Side-chain edits in a minibinder against PpsA

The target is phthiocerol/phenolphthiocerol synthesis polyketide synthase type I PpsA from Actinomycetes, or possibly one domain of it.

Target sequence: MPEPTARVQPDEIRRWLTERAAYYLECPVEELDPGSPLAELGLDSVYALTLCGDVEDRYGLVLEPSAAWDHPTLDALTAHLLAALERG

Starting binder sequence: SDADLTAEEDAGDEAARQIIYPLWIRLARAIIALQRGQGDPEDLRKLYEDVMAKLKFYSGLLKSEALKAFVAMNTQLLKDRYEKVMAAQ

This is the structural model for those sequences.
């Protein structure tokens, strides 16, 4: 029987999240510094809330409503999502 | 050090946040969808009016001044983005 792809890979989360942020900011993914606060990159609270909804749709992961405020960089949010998925 | 009353206020505020944050997400997603050319401006206007009325009611139940300010600030950011997007339609 073929093995189903049941687990999300860490590199997939980082790439997807970066691509979504780049989509909202209308810039190349290469211009996003994953250590910079998302607000300084131009990803304001409205975009952050929308991104939380995208995460729920993509990964089935229900984030704390404050996740983007508690983890305000791409690196921090990626690490948070990875940890939450590893617990599940 | 926090008092026991502060812990009870935190629990009540937590319940109100559990209502407020999904309303924020729903509205934010609808605003950005229209900004990207998806959806109907009239549907967004109706959703916006419904959500903002609920946000006013539930934010009025908050006890923590810091949480009130946080909620007011983010709700205002949603209002500002909504107005910008609707003006562009």
């Amino acid at each position: 029987m073929p093995e189903p792809t049941a687990r999300v890979q860490p590199d997939e989360i980082r790439r997807w999240l970066t691509e979504r942020a780049a989509y909202y900011l209308e810039c190349p993914v290469e211009e996003l510094d994953p250590g910079s606060p998302l607000a300084e990159l131009g990803l304001d609270s409205v975009y952050a809330l929308t991104l939380c909804g995208d995460v729920e749709d993509r990964y089935g992961l229900v984030l704390e409503p404050s996740a983007a405020w508690d983890h305000p960089t791409l690196d921090a949010l990626t690490a948070h999502l990875l940890a939450a998925l590893e617990r599940g | 050090s926090d008092a026991d009353l502060t812990a009870e206020e935190d629990a009540g505020d937590e319940a109100a946040r559990q209502i407020i944050y999904p309303l924020w997400i729903r509205l934010a997603r609808a605003i950005i969808a229209l900004q990207r050319g998806q959806g109907d401006p009239e549907d967004l206007r109706k959703l916006y009016e419904d959500v903002m009325a609920k946000l006013k009611f539930y934010s009025g139940l908050l006890k923590s001044e810091a949480l009130k300010a946080f909620v007011a600030m983010n709700t205002q950011l949603l209002k500002d983005r909504y107005e910008k997007v609707m003006a562009a339609q």

All structures and binding outcomes here are computed predictions, and none has been measured in an experiment.

Q: What does L78F do to the starting binder, which serves as the first reference?

A: The modelled interface deteriorates sharply, and the edit is dropped. Leu78, on binder helix 3, rests against the target's Val46 and Leu49. With phenylalanine there, the binder cannot be placed with confidence, which suggests that a rigid aromatic ring fits poorly in a space suited to leucine.

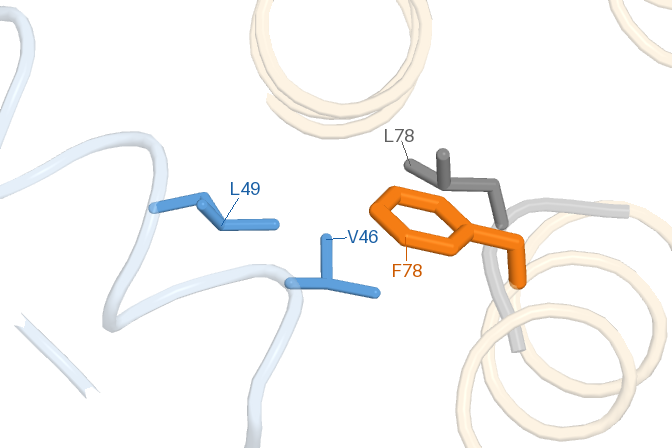
L78F beside target Val46 and Leu49, with the old side chain in gray, the new one in orange and target residues in blue. Here and below, any dashes link polar atoms that lie close in one sampled model; only those that persist from model to model count as bonds in the text.

Q: How does R81L, further along helix 3, fare?

A: It is predicted to impair binding severely and is not kept. Binder Arg81 forms a salt bridge with target Asp44 and lies against Val46 and Tyr47. Leucine retains only Val46. Binder Ile25 and Arg29 gain contacts with target Gly53, but packing elsewhere on target Val46 and Leu49 thins. The charge and reach of arginine probably help seat the binder.

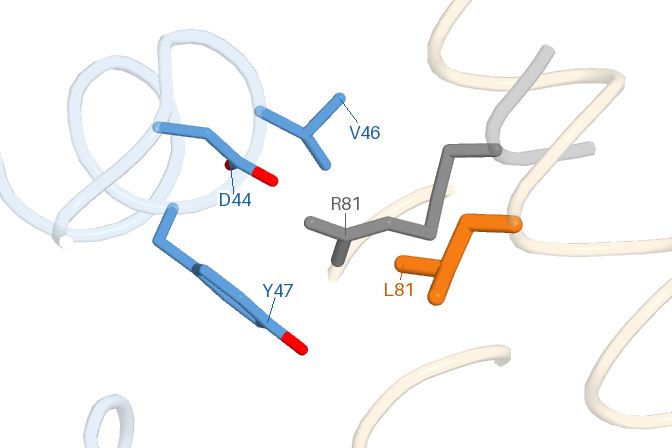
R81L with target Asp44, Val46 and Tyr47.

Q: What happens with Y21I+R81I?

A: The pair is computed to be highly unfavorable, so the reference stands. Tyr21, on binder helix 1, touches target Pro65 in the reference, but the variant has no reliable bound arrangement to compare. Isoleucine at 81 cannot pair with target Asp44, a plausible cause, although the effect of Y21I cannot be separated.

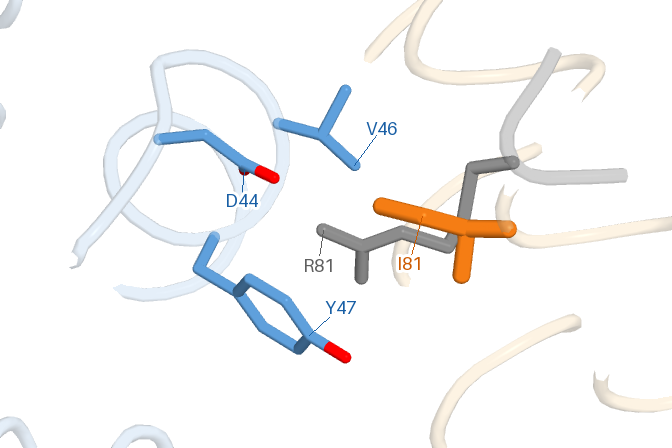
R81I with target Asp44, Val46 and Tyr47.

Q: What comes of W24M+I32V, both on helix 1?

A: The modelled interface improves, and this variant becomes the reference. Binder Met24 keeps the tryptophan's contact with target Leu49 and trades Trp69 for Pro65. Binder Val32 still meets target Tyr24, Tyr47 and Thr50, but loses Val46. Elsewhere, binder Ile25 gains target Cys52 and binder Phe70 gains target Pro65 and Ser66, while binder Arg81 leaves target Tyr47. Smaller nonpolar side chains may let the helices settle better, though neither edit can be credited alone.

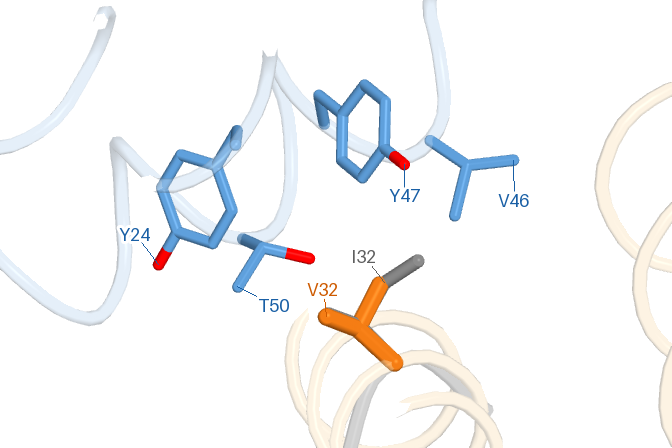
I32V among target Tyr24, Val46, Tyr47 and Thr50.

Q: How does R36W+L78Y compare with the new reference?

A: It is expected to hurt badly and is set aside. Arg36, on binder helix 1, hydrogen-bonds to the backbone of target Tyr23 and Tyr24 and forms a salt bridge with Glu26. Tryptophan merely leans on Tyr23. Binder Tyr78 keeps target Val46 but loses Leu49. Either edit could be responsible, and the result agrees with the earlier sign that position 78 takes a ring poorly.

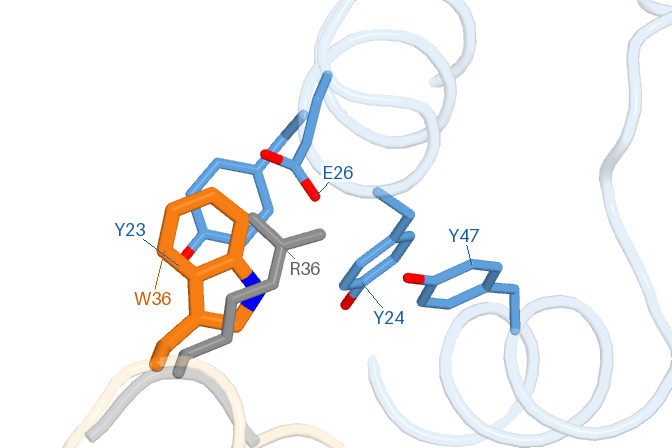
R36W near target Tyr23, Tyr24, Glu26 and Tyr47.

Q: What is the effect of I25Y+Q35R on helix 1?

A: The pair is predicted to be deleterious, and the reference stays. Binder Ile25 touches target Cys52, whereas tyrosine also reaches Leu49, Gly53, Pro65 and the backbone of Leu63. Binder Arg35 replaces glutamine's hydrogen bond to target Tyr47 with packing and a salt bridge to Asp44. Binder Arg17 and Pro22 gain contacts too. However, hydrogen bonds to target Ser45 and the Tyr24 backbone disappear, and binder Met24 leaves target Leu49. The added contacts may come at the expense of better-placed ones.

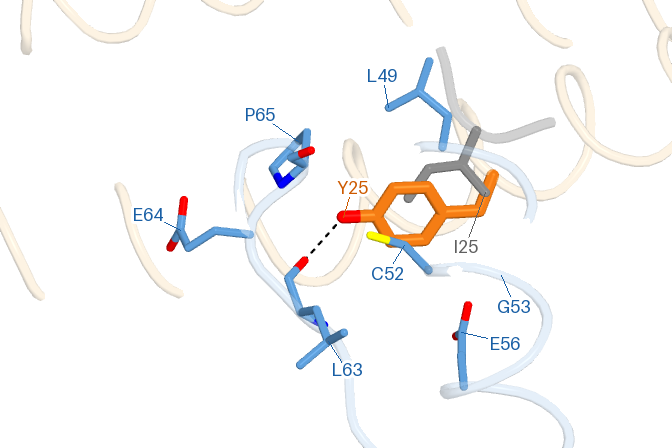
I25Y with target Leu49, Cys52, Gly53, Glu56, Leu63, Glu64 and Pro65.

Q: What about T75S, on helix 3?

A: This edit is predicted to be neutral and is not carried forward. Neither threonine nor serine at binder position 75 makes a lasting contact with the target, so removing a methyl group probably changes little at the interface.

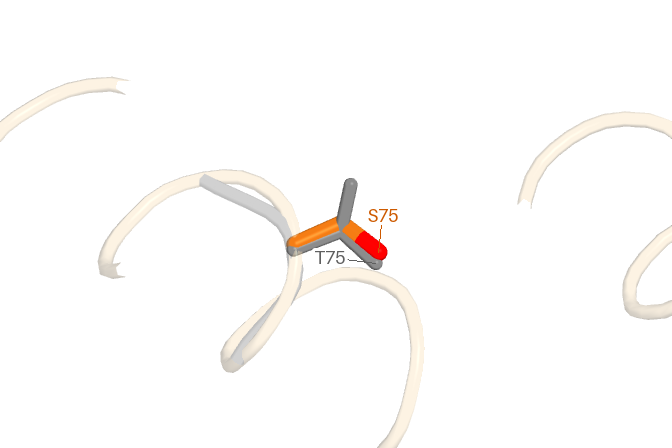
T75S, with no target residue close enough to be drawn.

Q: How does the binder respond to Y21N+R29E?

A: Its modelled interface deteriorates greatly, and both edits are discarded. Arg29, on binder helix 1, lies over target Thr50 and Gly53 and forms salt bridges with Asp54 and Asp57. Glutamate gives these up and puts a negative charge near Asp57. Binder Asn21 keeps target Pro65 but loses the tyrosine's contact with Glu64. Charge reversal against an acidic patch is the likelier cause, though it is not isolated here.

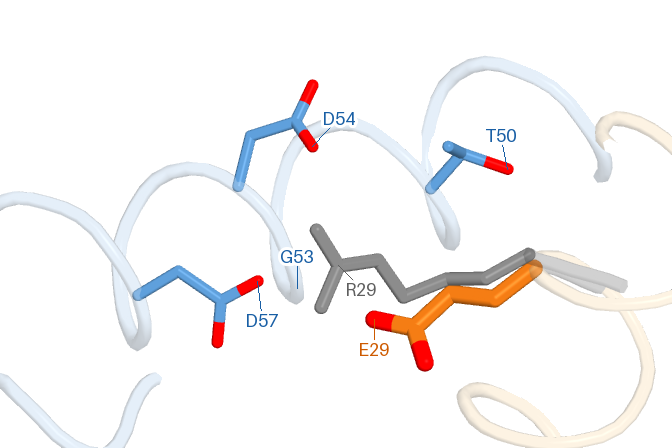
R29E facing target Thr50, Gly53, Asp54 and Asp57.

Q: Where does Y21I+F70V lead?

A: It is computed to be unfavorable, leaving the reference in place. Phe70, on binder helix 3, covers target Pro65 and Ser66, while valine finds no consistent partner. Binder Ile21 holds target Pro65 but not Glu64. Both edits withdraw packing from the same target loop, which may explain the decline.

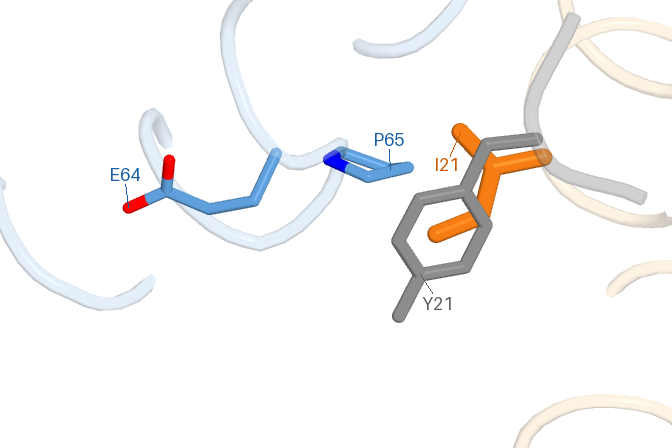
Y21I beside target Glu64 and Pro65.

Q: What does M24L+V32D do?

A: This variant is predicted to impair binding heavily and is not adopted. Binder Val32 nestles among target Tyr24, Tyr47 and Thr50, of which aspartate keeps only Tyr24. Binder Leu24 retains target Leu49 but loses Pro65. Shielding a carboxylate from water is costly, so a charge in this largely aromatic site is the more likely problem, although M24L may contribute.

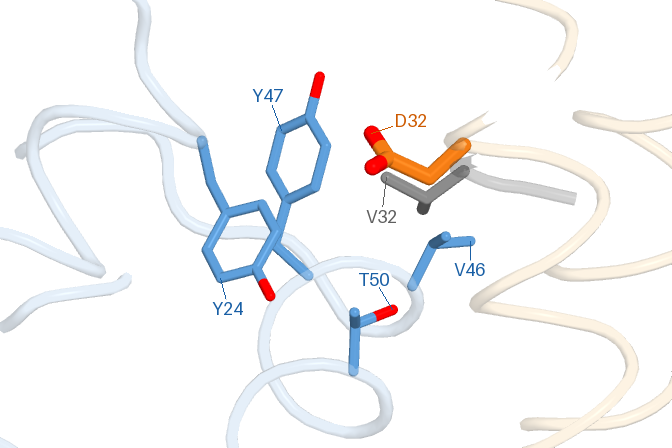
V32D among target Tyr24, Val46, Tyr47 and Thr50.

Q: How does R36N+L78W turn out?

A: It is predicted to be strongly deleterious, and the reference holds. The modelled complex is too uncertain for its contacts to be read. Asparagine lacks the charge that pairs binder Arg36 with target Glu26, and tryptophan may crowd target Val46 and Leu49. Phenylalanine, tyrosine and tryptophan at binder position 78 all accompany large losses, though only phenylalanine is tested alone.

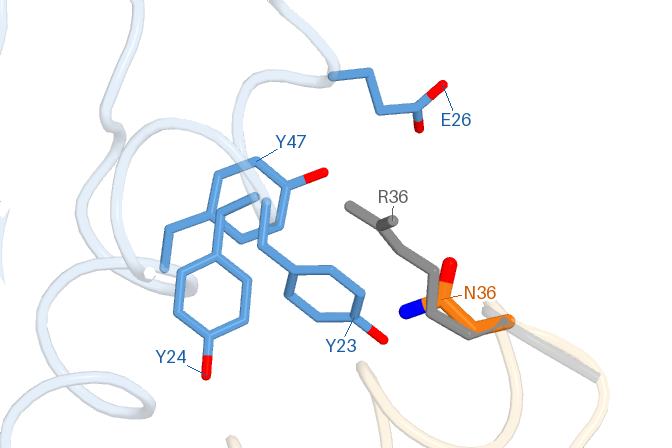
R36N, with the variant laid onto the earlier design's pose, near target Tyr23, Tyr24, Glu26 and Tyr47.

Q: What follows from Y21K+Q35W?

A: The pair is expected to hurt a great deal and is dropped. Binder Lys21 stays on target Pro65 and adds a salt bridge to Glu56 and a hydrogen bond to the Leu63 backbone. Binder Trp35 only grazes target Tyr47, to which glutamine makes a hydrogen bond, and binder Ile25 shifts from target Cys52 to Gly53. Losing the bond to Tyr47 may outweigh the lysine's new contacts, but the lysine itself could also be unhelpful.

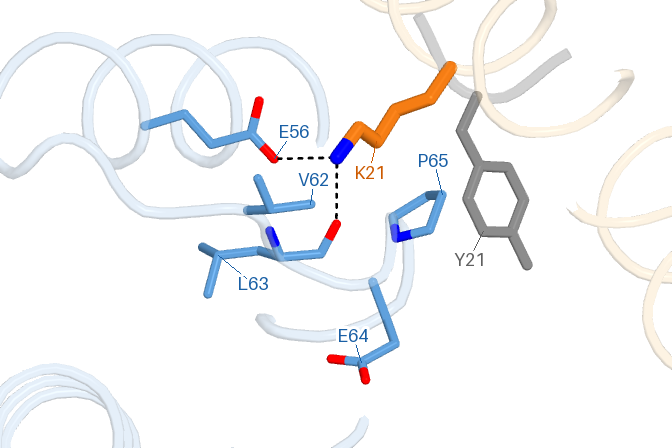
Y21K with target Glu56, Val62, Leu63, Glu64 and Pro65.

Q: And R29E+R81K?

A: The result is computed to be very unfavorable, so neither edit is kept. No dependable placement of the binder emerges. Lysine preserves the positive charge that binder position 81 offers target Asp44, but glutamate at 29 reverses the charge facing target Asp54 and Asp57. Repulsion there would explain both variants containing R29E, although the shorter lysine may add a cost.

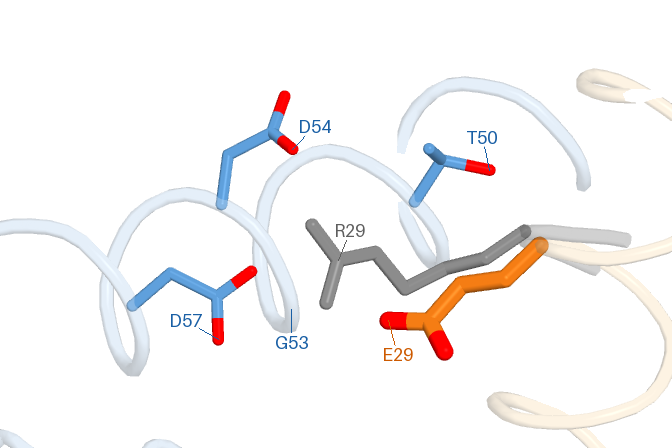
R29E with target Thr50, Gly53, Asp54 and Asp57.

Q: What does R36F do on its own?

A: It is predicted to improve binding and is carried into the reference. Binder Phe36 gives up arginine's backbone hydrogen bonds and its salt bridge to target Glu26, and lies against target Tyr23, Tyr24 and Glu26. A ring beside these tyrosines may be worth more than polar bonds that compete with water. The earlier loss with tryptophan here could reflect its greater bulk or the accompanying L78Y.

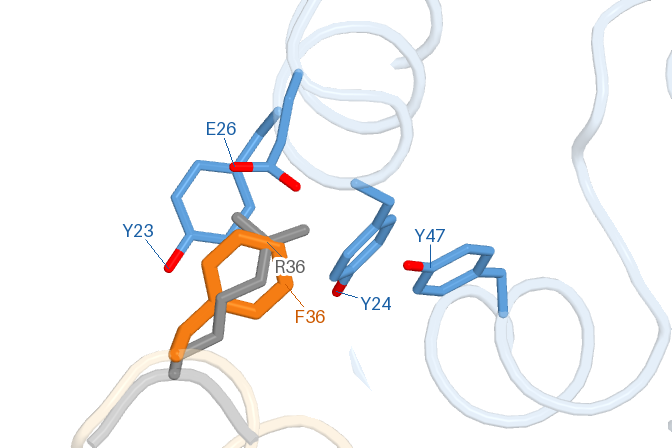
R36F near target Tyr23, Tyr24, Glu26 and Tyr47.

Q: How does Y21G+M24L compare?

A: The modelled interface is about as good as before, and the reference is unchanged. Binder Gly21 scarcely reaches target Pro65, on which tyrosine rests, while binder Leu24 keeps methionine's contacts with target Leu49 and Pro65. The ring at 21 appears dispensable. The tolerance of leucine here also points to V32D as the main fault in M24L+V32D.

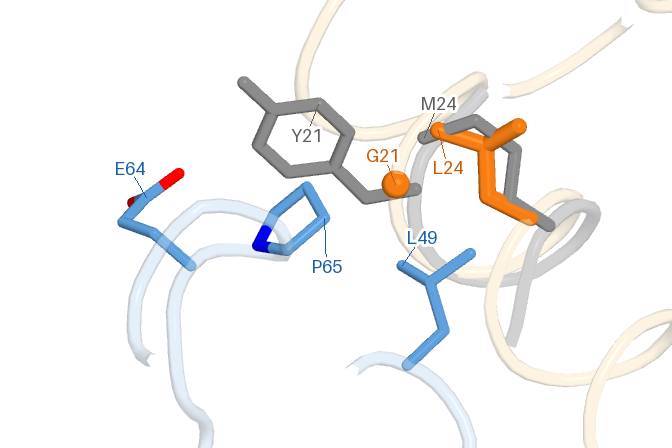
Y21G+M24L with target Leu49, Glu64 and Pro65.

Q: What is the outcome of F36R+N74S?

A: A large deterioration of the modelled interface rules this variant out. Binder Arg36 recovers its bonds to target Glu26 and the Tyr24 backbone but lacks phenylalanine's packing. Asn74, on binder helix 3, hydrogen-bonds to target Ser45 and touches Leu49, and the shorter serine sustains neither contact. Binder Val32 also loses target Thr50. Undoing R36F probably explains part of the loss, and shortening position 74 may explain the rest.

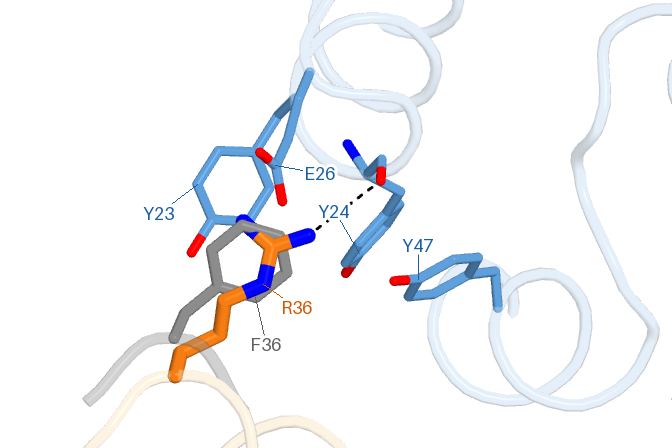
F36R near target Tyr23, Tyr24, Glu26 and Tyr47.

Q: What happens with Y21D+F36K?

A: The pair is predicted to be neutral and is not retained. Binder Asp21 touches target Pro65, as tyrosine does. Binder Lys36 preserves packing against target Tyr23 and Tyr24, hydrogen-bonds to the Tyr23 backbone and pairs with Glu26. Lysine may be an adequate substitute for the ring, or the edits may have opposite effects that cancel.

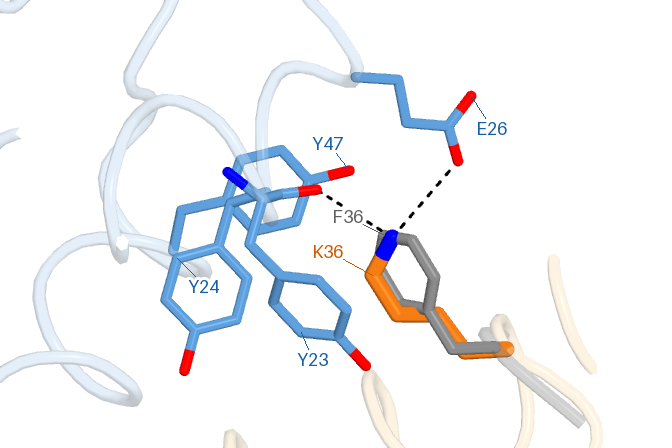
F36K near target Tyr23, Tyr24, Glu26 and Tyr47.

Q: How does R17K+Y21D, on helix 1, fare?

A: It is expected to help, and it becomes the reference. Binder Arg17 only brushes target Glu64, whereas lysine forms a salt bridge with it. Binder Asp21 stays against target Pro65, although its negative charge sits close to Glu64. The new salt bridge may more than offset that repulsion, but neither edit is tested alone.

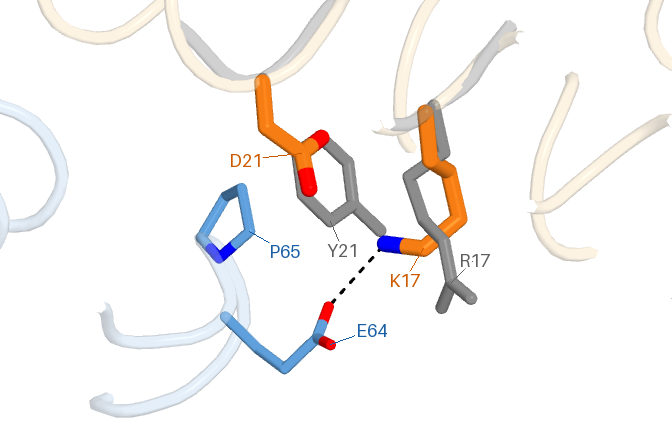
R17K+Y21D beside target Glu64 and Pro65.

Q: What does A15E+D21S bring?

A: It is predicted to impair binding and is left out. Position 15, on binder helix 1, has no persistent target contact before or after. Binder Ser21 keeps target Pro65 and removes the like-charge pairing with Glu64. Binder Phe70 gains target Trp69, while binder Asn74 loses target Leu49. These contacts do not clearly explain the decline.

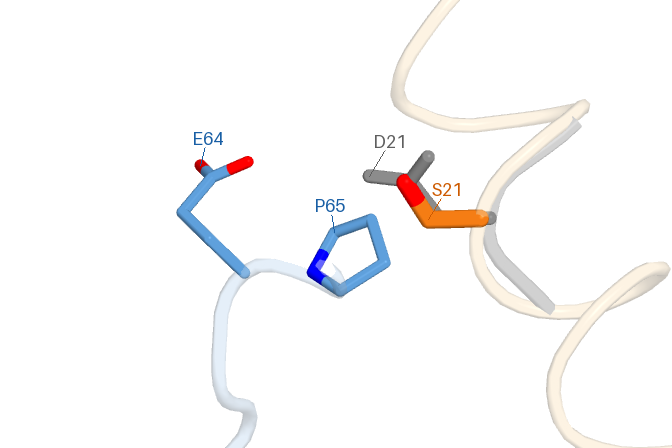
D21S beside target Glu64 and Pro65.

Q: Which design is best overall?

A: The binder carrying R17K+Y21D+W24M+I32V+R36F is computed to be far more favorable than the start, and its interface is predicted with confidence.

Final binder sequence: SDADLTAEEDAGDEAAKQIIDPLMIRLARAIVALQFGQGDPEDLRKLYEDVMAKLKFYSGLLKSEALKAFVAMNTQLLKDRYEKVMAAQ

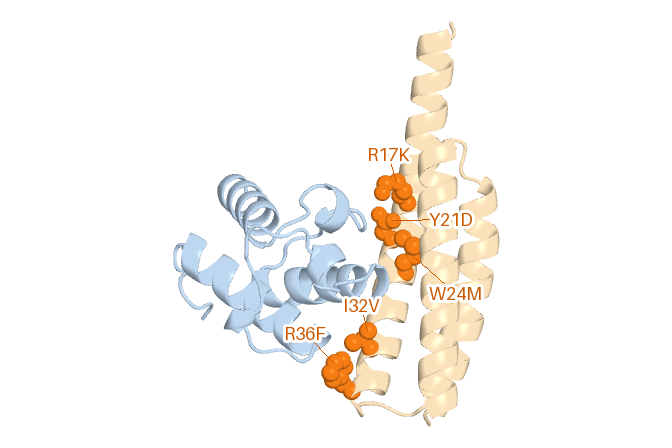
The whole final complex, with the target in pale blue, the binder in pale orange and the side chains that differ from the start as orange spheres.

Q: What does this target want from a binder?

A: The predictions favor a nonpolar core on binder helices 1 and 3, flanked by positive charges. The clearest charged anchors are binder Arg29, facing target Asp54 and Asp57, and binder Arg81, facing target Asp44. Binder Lys17 opposite target Glu64 is favored together with binder Asp21.

For packing, they favor leucine at 78 against target Val46 and Leu49, methionine or leucine at 24 against target Leu49 and Pro65, and valine at 32 among target Tyr24, Tyr47 and Thr50. Phenylalanine suits position 36, beside target Tyr23 and Tyr24. Paired edits also suggest keeping binder Ile25, Gln35, Phe70 and Asn74, while position 21 seems not to need a ring.

The predictions disfavor aromatic rings at 78 and aliphatic replacements for binder Arg81. On the evidence of paired edits, they also disfavor acidic side chains at 29 or 32 and extra bulk at 25 and 35, even when that bulk adds contacts.